The target is a 3CxxC-type zinc finger protein from Halomonas.

Target sequence: MHNTTFQKGMAYLSAAYGTELSRERLAVYWDQLAHMDDDAFLATVKTHVAAQPRFPAVSELREAYRQRCQPQACVHRLPRPRRVDEDNARRVLQNLKTQVRRPCP

Starting minibinder sequence: SNAGGEPSDAMVPMMGVILLMATDEMIDEILADPEERRQGIRIARKIVRTSKLAEYREAARRFLRRAA

Predicted complex (target, then binder):
Amino acid sequence: MHNTTFQKGMAYLSAAYGTELSRERLAVYWDQLAHMDDDAFLATVKTHVAAQPRFPAVSELREAYRQRCQPQACVHRLPRPRRVDEDNARRVLQNLKTQVRRPCP
Amino acid sequence: SNAGGEPSDAMVPMMGVILLMATDEMIDEILADPEERRQGIRIARKIVRTSKLAEYREAARRFLRRAA
């Protein structure tokens, strides 16, 4: 994750909960969250704000991120690609049968 | 935009995090845009006046010195 993305997510959390974050606290969150994907981190933060009344602990953000990056329990067996050539449609179908939906990087 | 109004209370912790972590280059990028400069000055003044964290107030004072 880019540090600027982390800054945006932490600023969003600060605004949502009215919490002023010390430099030391930001450093701990960075150390624990820096491995996350930019878009998935921001989505995790926004989902937490929408559903939870309190500023998230590191462990809460890590758990929510992990759940977002796991294959859904009801992952569609055969998601239909939009732009598959006619001859390739069957090959794409076979490949999807052997793959789970996108895991978190 | 925040034309003519007091910045919301939520802007204090949000901008406080940004200014606390900002490099001089990031501050200069904000100051190069007249609308961002004006909004940043308003929010930074509110941080100096209302923030409970000394490091937020000092980060806001750094921004204001550079904007001067």
């Amino acid at each position: 994750m880019h540090n600027t993305t982390f800054q945006k997510g932490m600023a969003y959390l600060s605004a949502a909960y009215g919490t002023e974050l010390s430099r030391e606290r930001l450093a701990v969150y960075w150390d624990q969250l820096a491995h996350m994907d930019d878009d998935a981190f921001l989505a995790t933060v926004k989902t937490h704000v929408a559903a939870q009344p309190r500023f998230p602990a590191v462990s809460e953000l890590r758990e929510a991120y992990r759940q977002r990056c796991q294959p859904q329990a009801c992952v569609h067996r055969l998601p239909r690609p939009r732009r598959v050539d006619e001859d390739n449609a069957r090959r794409v179908l076979q490949n999807l049968k052997t793959q789970v939906r996108r895991p978190c990087p | 935009s925040n034309a003519g109004g007091e910045p919301s209370d939520a802007m204090v912790p949000m901008m406080g995090v940004i200014l606390l972590m900002a490099t001089d280059e990031m501050i200069d990028e904000i100051l190069a845009d007249p609308e961002e400069r004006r909004q940043g000055i308003r929010i930074a003044r509110k941080i100096v006046r209302t923030s409970k964290l000394a490091e937020y107030r000092e980060a806001a004072r750094r921004f204001l010195r550079r904007a001067a």

All structures and outcomes here are computed rather than measured, with each mutation's effect judged from a predicted interface.

## Variant 1: A10G + S51D + L53F

In the starting binder, A10 on helix 1 rests against target A15. In a binder loop, S51 hydrogen-bonds to target E20, and L53 packs against the same glutamate.

The variant ranks far lower, so the starting sequence remains the working design. No reliable complex is predicted. Aspartate may repel target E20 and glycine may loosen the helix, but the mutations' effects cannot be separated.

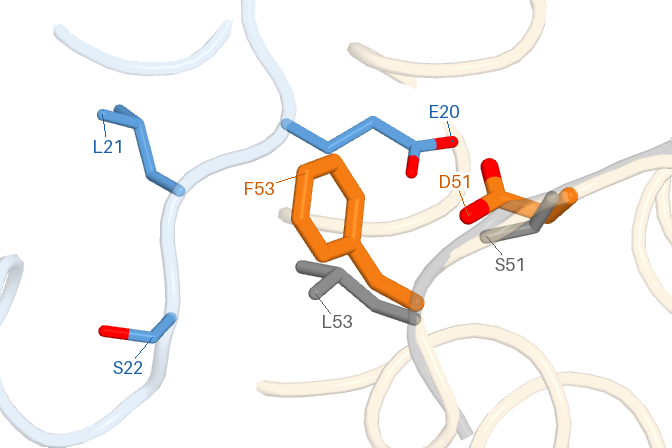
Binder L53F and S51D laid onto the earlier pose near target E20, L21 and S22, with old side chains gray, new ones orange and target residues blue. Only one of the repeated predictions is pictured each time, with dashes for its possible hydrogen bonds; the discussion ignores those that don't recur across predictions.

## Variant 2: E36D

Binder E36, on helix 3, has no lasting contact with the target. Shortening it to aspartate leaves the ranking about level, and the mutation is not kept. The pose shifts, but D36 finds no steady partner either, which probably explains the indifference.

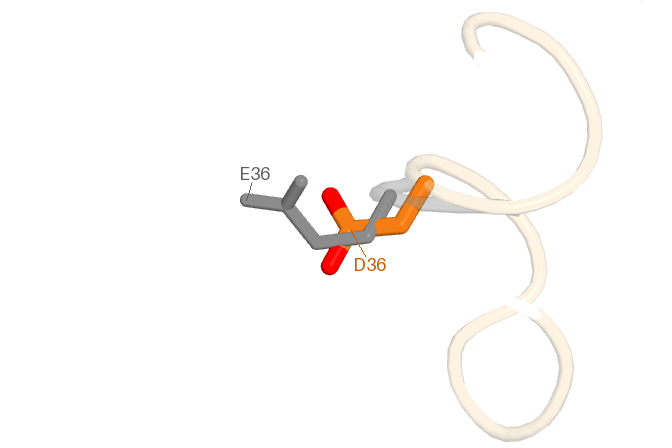
Binder E36D, with no target residue near enough to draw.

## Variant 3: L20D

L20, on binder helix 1, lies against target R23. With aspartate there, the design ranks far lower and is discarded. The binder has no dependable placement, even though an acid beside an arginine might suggest a salt bridge. Leucine probably covers the nonpolar stem of R23, which a short, charged side chain would do poorly.

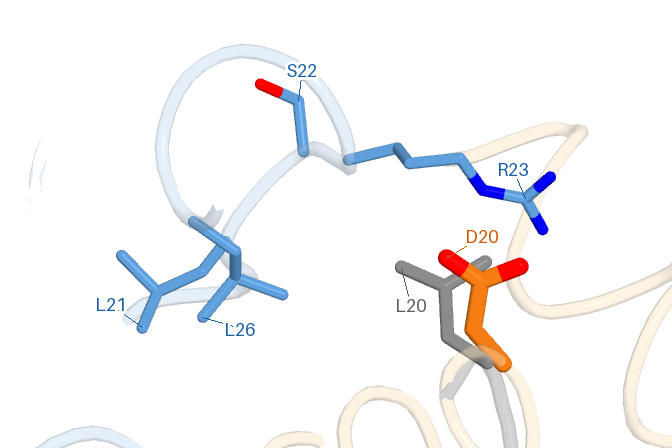
Binder L20D laid onto the earlier pose, beside target L21, S22, R23 and L26.

## Variant 4: P13F + I18H + E36D

On binder helix 1, P13 touches target S14, G18 and E20, while I18 touches target A11. Binder E36 has no steady partner.

This combination ranks far higher and becomes the working design. F13 keeps proline's partners and adds target A15. H18 hydrogen-bonds to target Q7 and packs against Q7 and K8, while D36 stays unengaged. As the pose shifts, binder A10 loses its packing on target A15, and binder V17 leaves target L21 and L26. Phenylalanine plausibly covers more surface and regularizes the helix, though this variant alone cannot assign the credit.

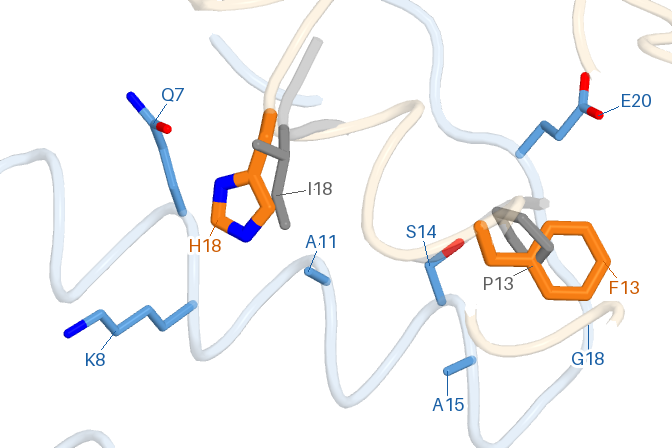
Binder P13F and I18H with target Q7, K8, A11, S14, A15, G18 and E20.

## Variant 5: A10T

Binder A10 now only grazes target A15. Threonine in its place ranks far lower, so alanine stays. The prediction settles on no clear pose. So faint a contact hardly explains the drop, although a beta-branched residue may crowd this spot or weaken the helix.

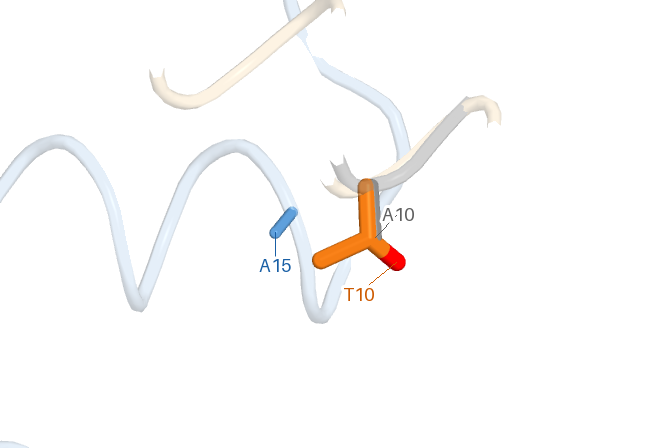
Binder A10T laid onto the earlier pose, next to target A15.

## Variant 6: P7E + V17S + H18F

Binder P7 sits in a loop without a steady partner. Binder V17 packs against target M10 and A11, and binder H18 engages target Q7 and K8.

Ranking far lower, the variant is set aside. Its binding mode is unresolved. Serine at a nonpolar contact is a reasonable suspect, but phenylalanine's bulk or the loop mutation could also contribute.

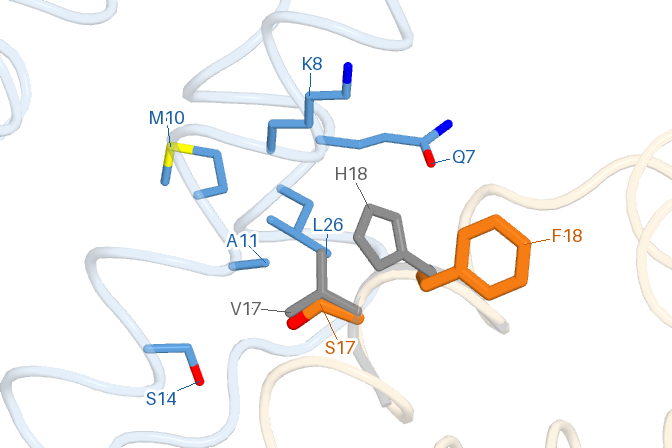
Binder H18F and V17S laid onto the earlier pose, among target residues including Q7, K8, M10 and A11.

## Variant 7: K52Y

Binder loop residue K52 hydrogen-bonds through its backbone to target E20. The tyrosine variant ranks far lower and is dropped. No convincing complex emerges, and the old contact does not explain why, since tyrosine has the same backbone. Lysine's charge may suit the nearby glutamate, or the ring may disturb the loop.

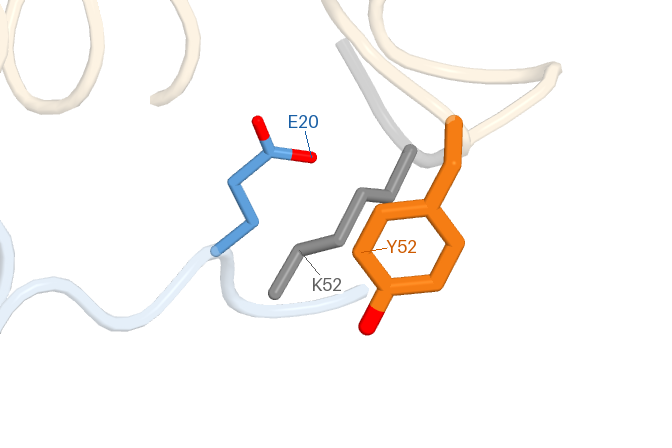
Binder K52Y laid onto the earlier pose, near target E20.

## Variant 8: D33K

D33 lies in a binder loop and makes no persistent target contact. Reversing its charge gives a design that ranks higher, and K33 joins the working design.

The lysine has no steady partner either. The pose shifts, and binder H18 loses its hydrogen bond to target Q7 and its packing against target K8. The contacts do not account for the gain, which might reflect longer-range electrostatics or the binder's own fold.

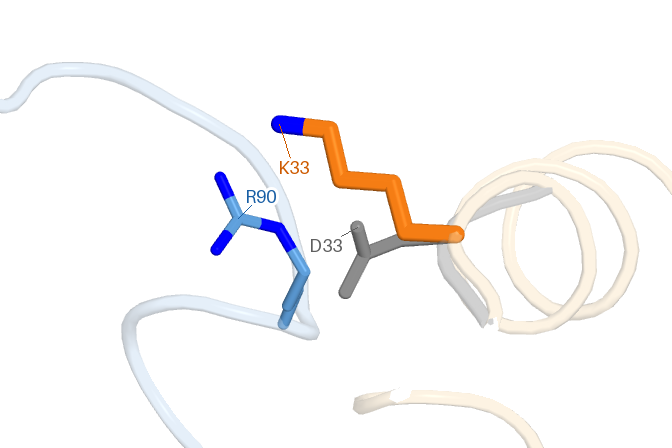
Binder D33K with target R90, the old binder laid onto the new pose.

## Variant 9: E55Y

E55, on binder helix 4, packs against target S22 and R23, hydrogen-bonds to the R23 backbone and forms a salt bridge with its side chain. Tyrosine ranks far lower, and E55 is retained. The variant cannot be placed with confidence, probably because a neutral ring cannot replace a carboxylate that serves both backbone and arginine.

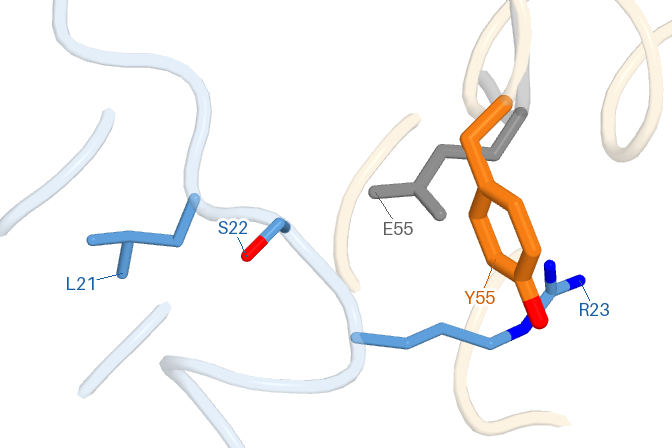
Binder E55Y laid onto the earlier pose, beside target L21, S22 and R23.

## Variant 10: F13H

Binder F13 now spreads across target S14, A15, G18, T19 and E20. Exchanging its ring for histidine's ranks far lower, so phenylalanine stays.

In a shifted pose, H13 touches only target A15, and binder V17 loses target M10. Since both proline and phenylalanine reach across this patch, it seems to favor a nonpolar face over aromaticity as such.

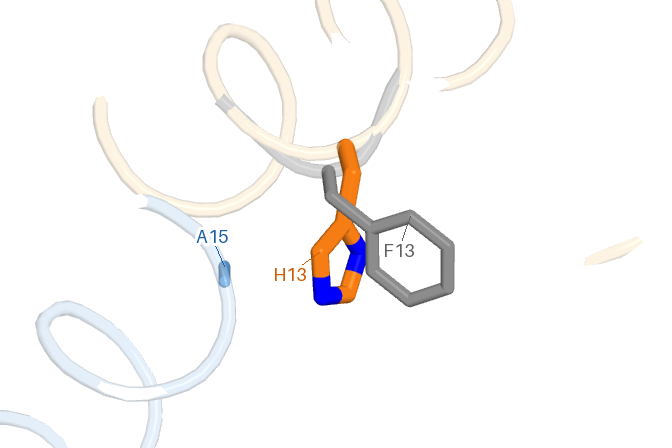
Binder F13H with target A15, the old binder laid onto the new pose.

## Variant 11: A10R + F13N + M26L

Binder A10 brushes target A15, binder F13 covers the patch from target S14 to E20, and M26 on binder helix 2 just reaches target Q7.

The result ranks far lower, and none of it is carried forward. No trustworthy pose is found. A polar residue at binder position 13 fits the pattern of F13H, though the other mutations may share responsibility.

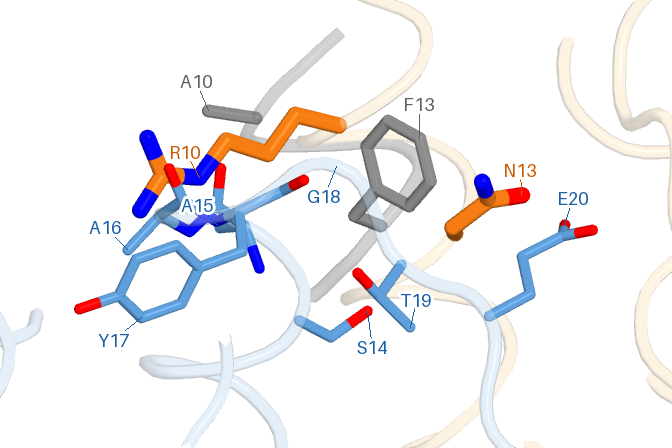
Binder F13N and A10R laid onto the earlier pose, along target S14 through E20.

## Variant 12: Y56G

Y56, on binder helix 4, lies against target E20 and L21 and hydrogen-bonds to the L21 backbone. Without this side chain the design ranks far lower, and tyrosine is kept. The complex becomes uncertain, likely because glycine offers neither the ring nor the hydroxyl and also destabilizes helices.

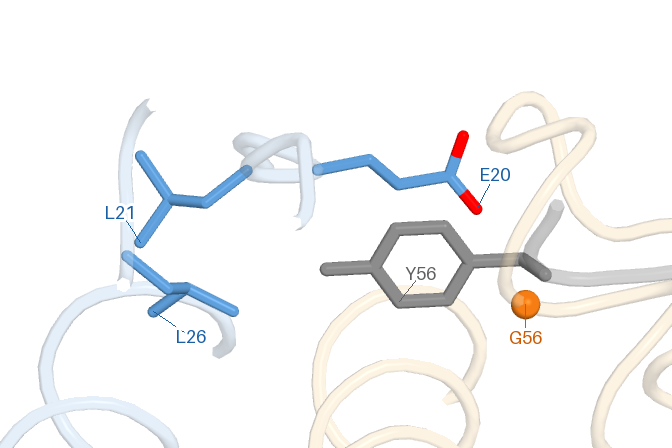
Binder Y56G laid onto the earlier pose, near target E20, L21 and L26.

## Variant 13: H18Q + M21I + Y56F

Binder H18 now touches target Q7 and A11, and binder M21 nestles against target F6, Q7 and L26. Binder Y56 bonds to the backbone of target L21.

Together these mutations rank far lower, leaving the working design unchanged. There is no reliable pose to inspect. Phenylalanine lacks tyrosine's hydroxyl, and isoleucine lacks methionine's flexible reach. Either loss could matter, as could the glutamine.

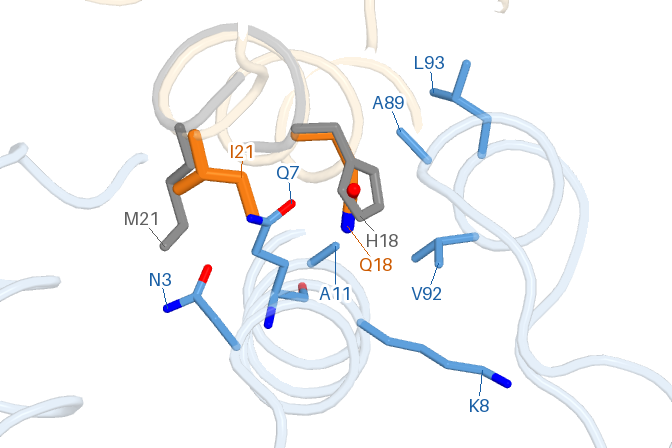
Binder H18Q and M21I laid onto the earlier pose, with target residues including N3, Q7, K8 and A11.

## Variant 14: S51H

Binder S51 makes a hydrogen bond to target E20. Histidine here ranks far lower and is not adopted. The binder's position is again poorly defined. Histidine can also donate a hydrogen bond, but its ring probably cannot do so from where serine's small hydroxyl sits.

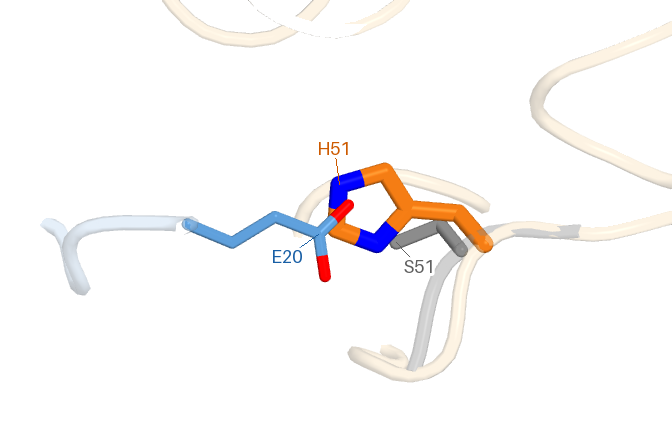
Binder S51H laid onto the earlier pose, next to target E20.

## Variant 15: H18I

Binder H18 rests against target Q7 and A11, and this mutation restores the starting residue. The variant ranks higher and takes over as the working design.

I18 packs against target A11. A nonpolar, branched side chain may suit that methyl group better than a histidine that has lost its hydrogen bond. With E36D neutral alone, this points to P13F as the likely source of the gain in variant 4.

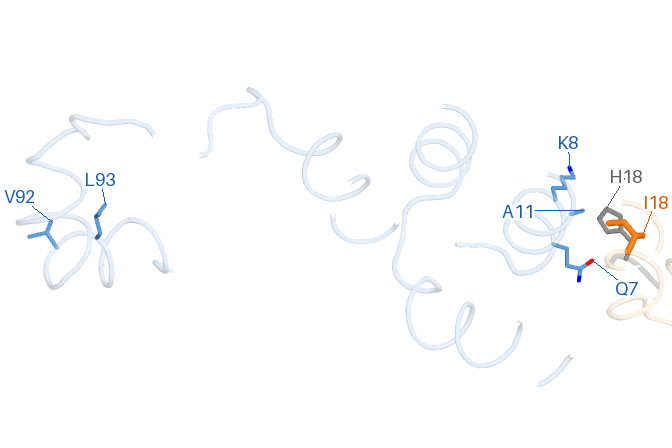
Binder H18I with target Q7, K8, A11, V92 and L93.

## Variant 16: L20T

Binder L20 still leans on target R23. The threonine version ranks far lower, so leucine remains. As with aspartate, no settled complex is predicted. Both replacements are more polar and have less hydrocarbon to offer, suggesting that this position needs nonpolar reach.

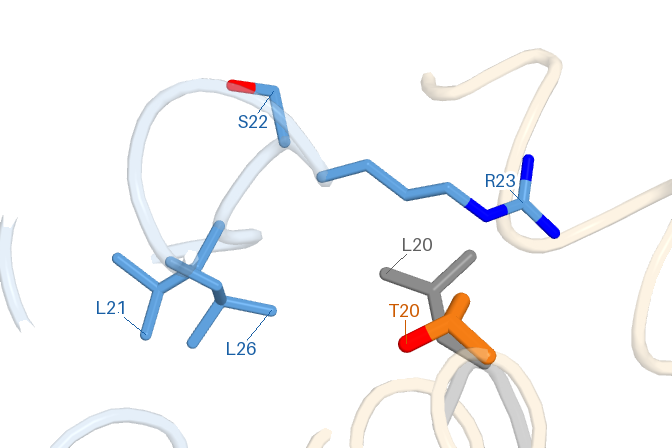
Binder L20T laid onto the earlier pose, beside target L21, S22, R23 and L26.

## What the predictions favor

The best design carries P13F + D33K + E36D and ranks far higher than the start, with a confidently predicted interface.

Final sequence: SNAGGEPSDAMVFMMGVILLMATDEMIDEILAKPEDRRQGIRIARKIVRTSKLAEYREAARRFLRRAA

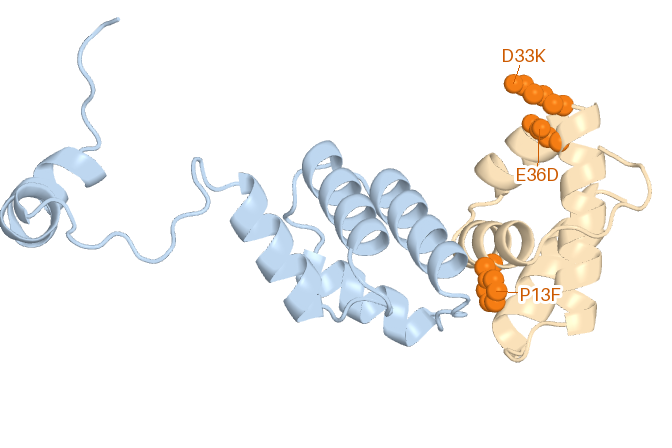
The final complex, with the target pale blue, the binder pale orange and side chains that differ from the start as orange spheres.

The predictions favor a nonpolar face on binder helix 1. Phenylalanine at 13 covers target S14, A15 and the G18 to E20 loop. Binder M14, V17 and I18 gather around target A11, binder L20 meets target R23, and binder M21 reaches target F6, Q7 and L26. Support for M14, V17 and M21 comes mainly from their contacts, since none is mutated alone.

They also favor precise polar partners along target E20 to R23. Binder S51 and the K52 backbone bond to target E20, with binder L53 packed alongside. Binder E55 and Y56 supply a carboxylate and a hydroxyl-bearing ring for the target's backbone. Lysine is preferred to aspartate at binder position 33, for reasons the contacts leave open.

The substitutions to avoid in the binder, by these predictions, are polar residues at 13 and 20, threonine in place of the small A10, bulky rings at 51, 52 and 55, and removal of the tyrosine side chain at 56.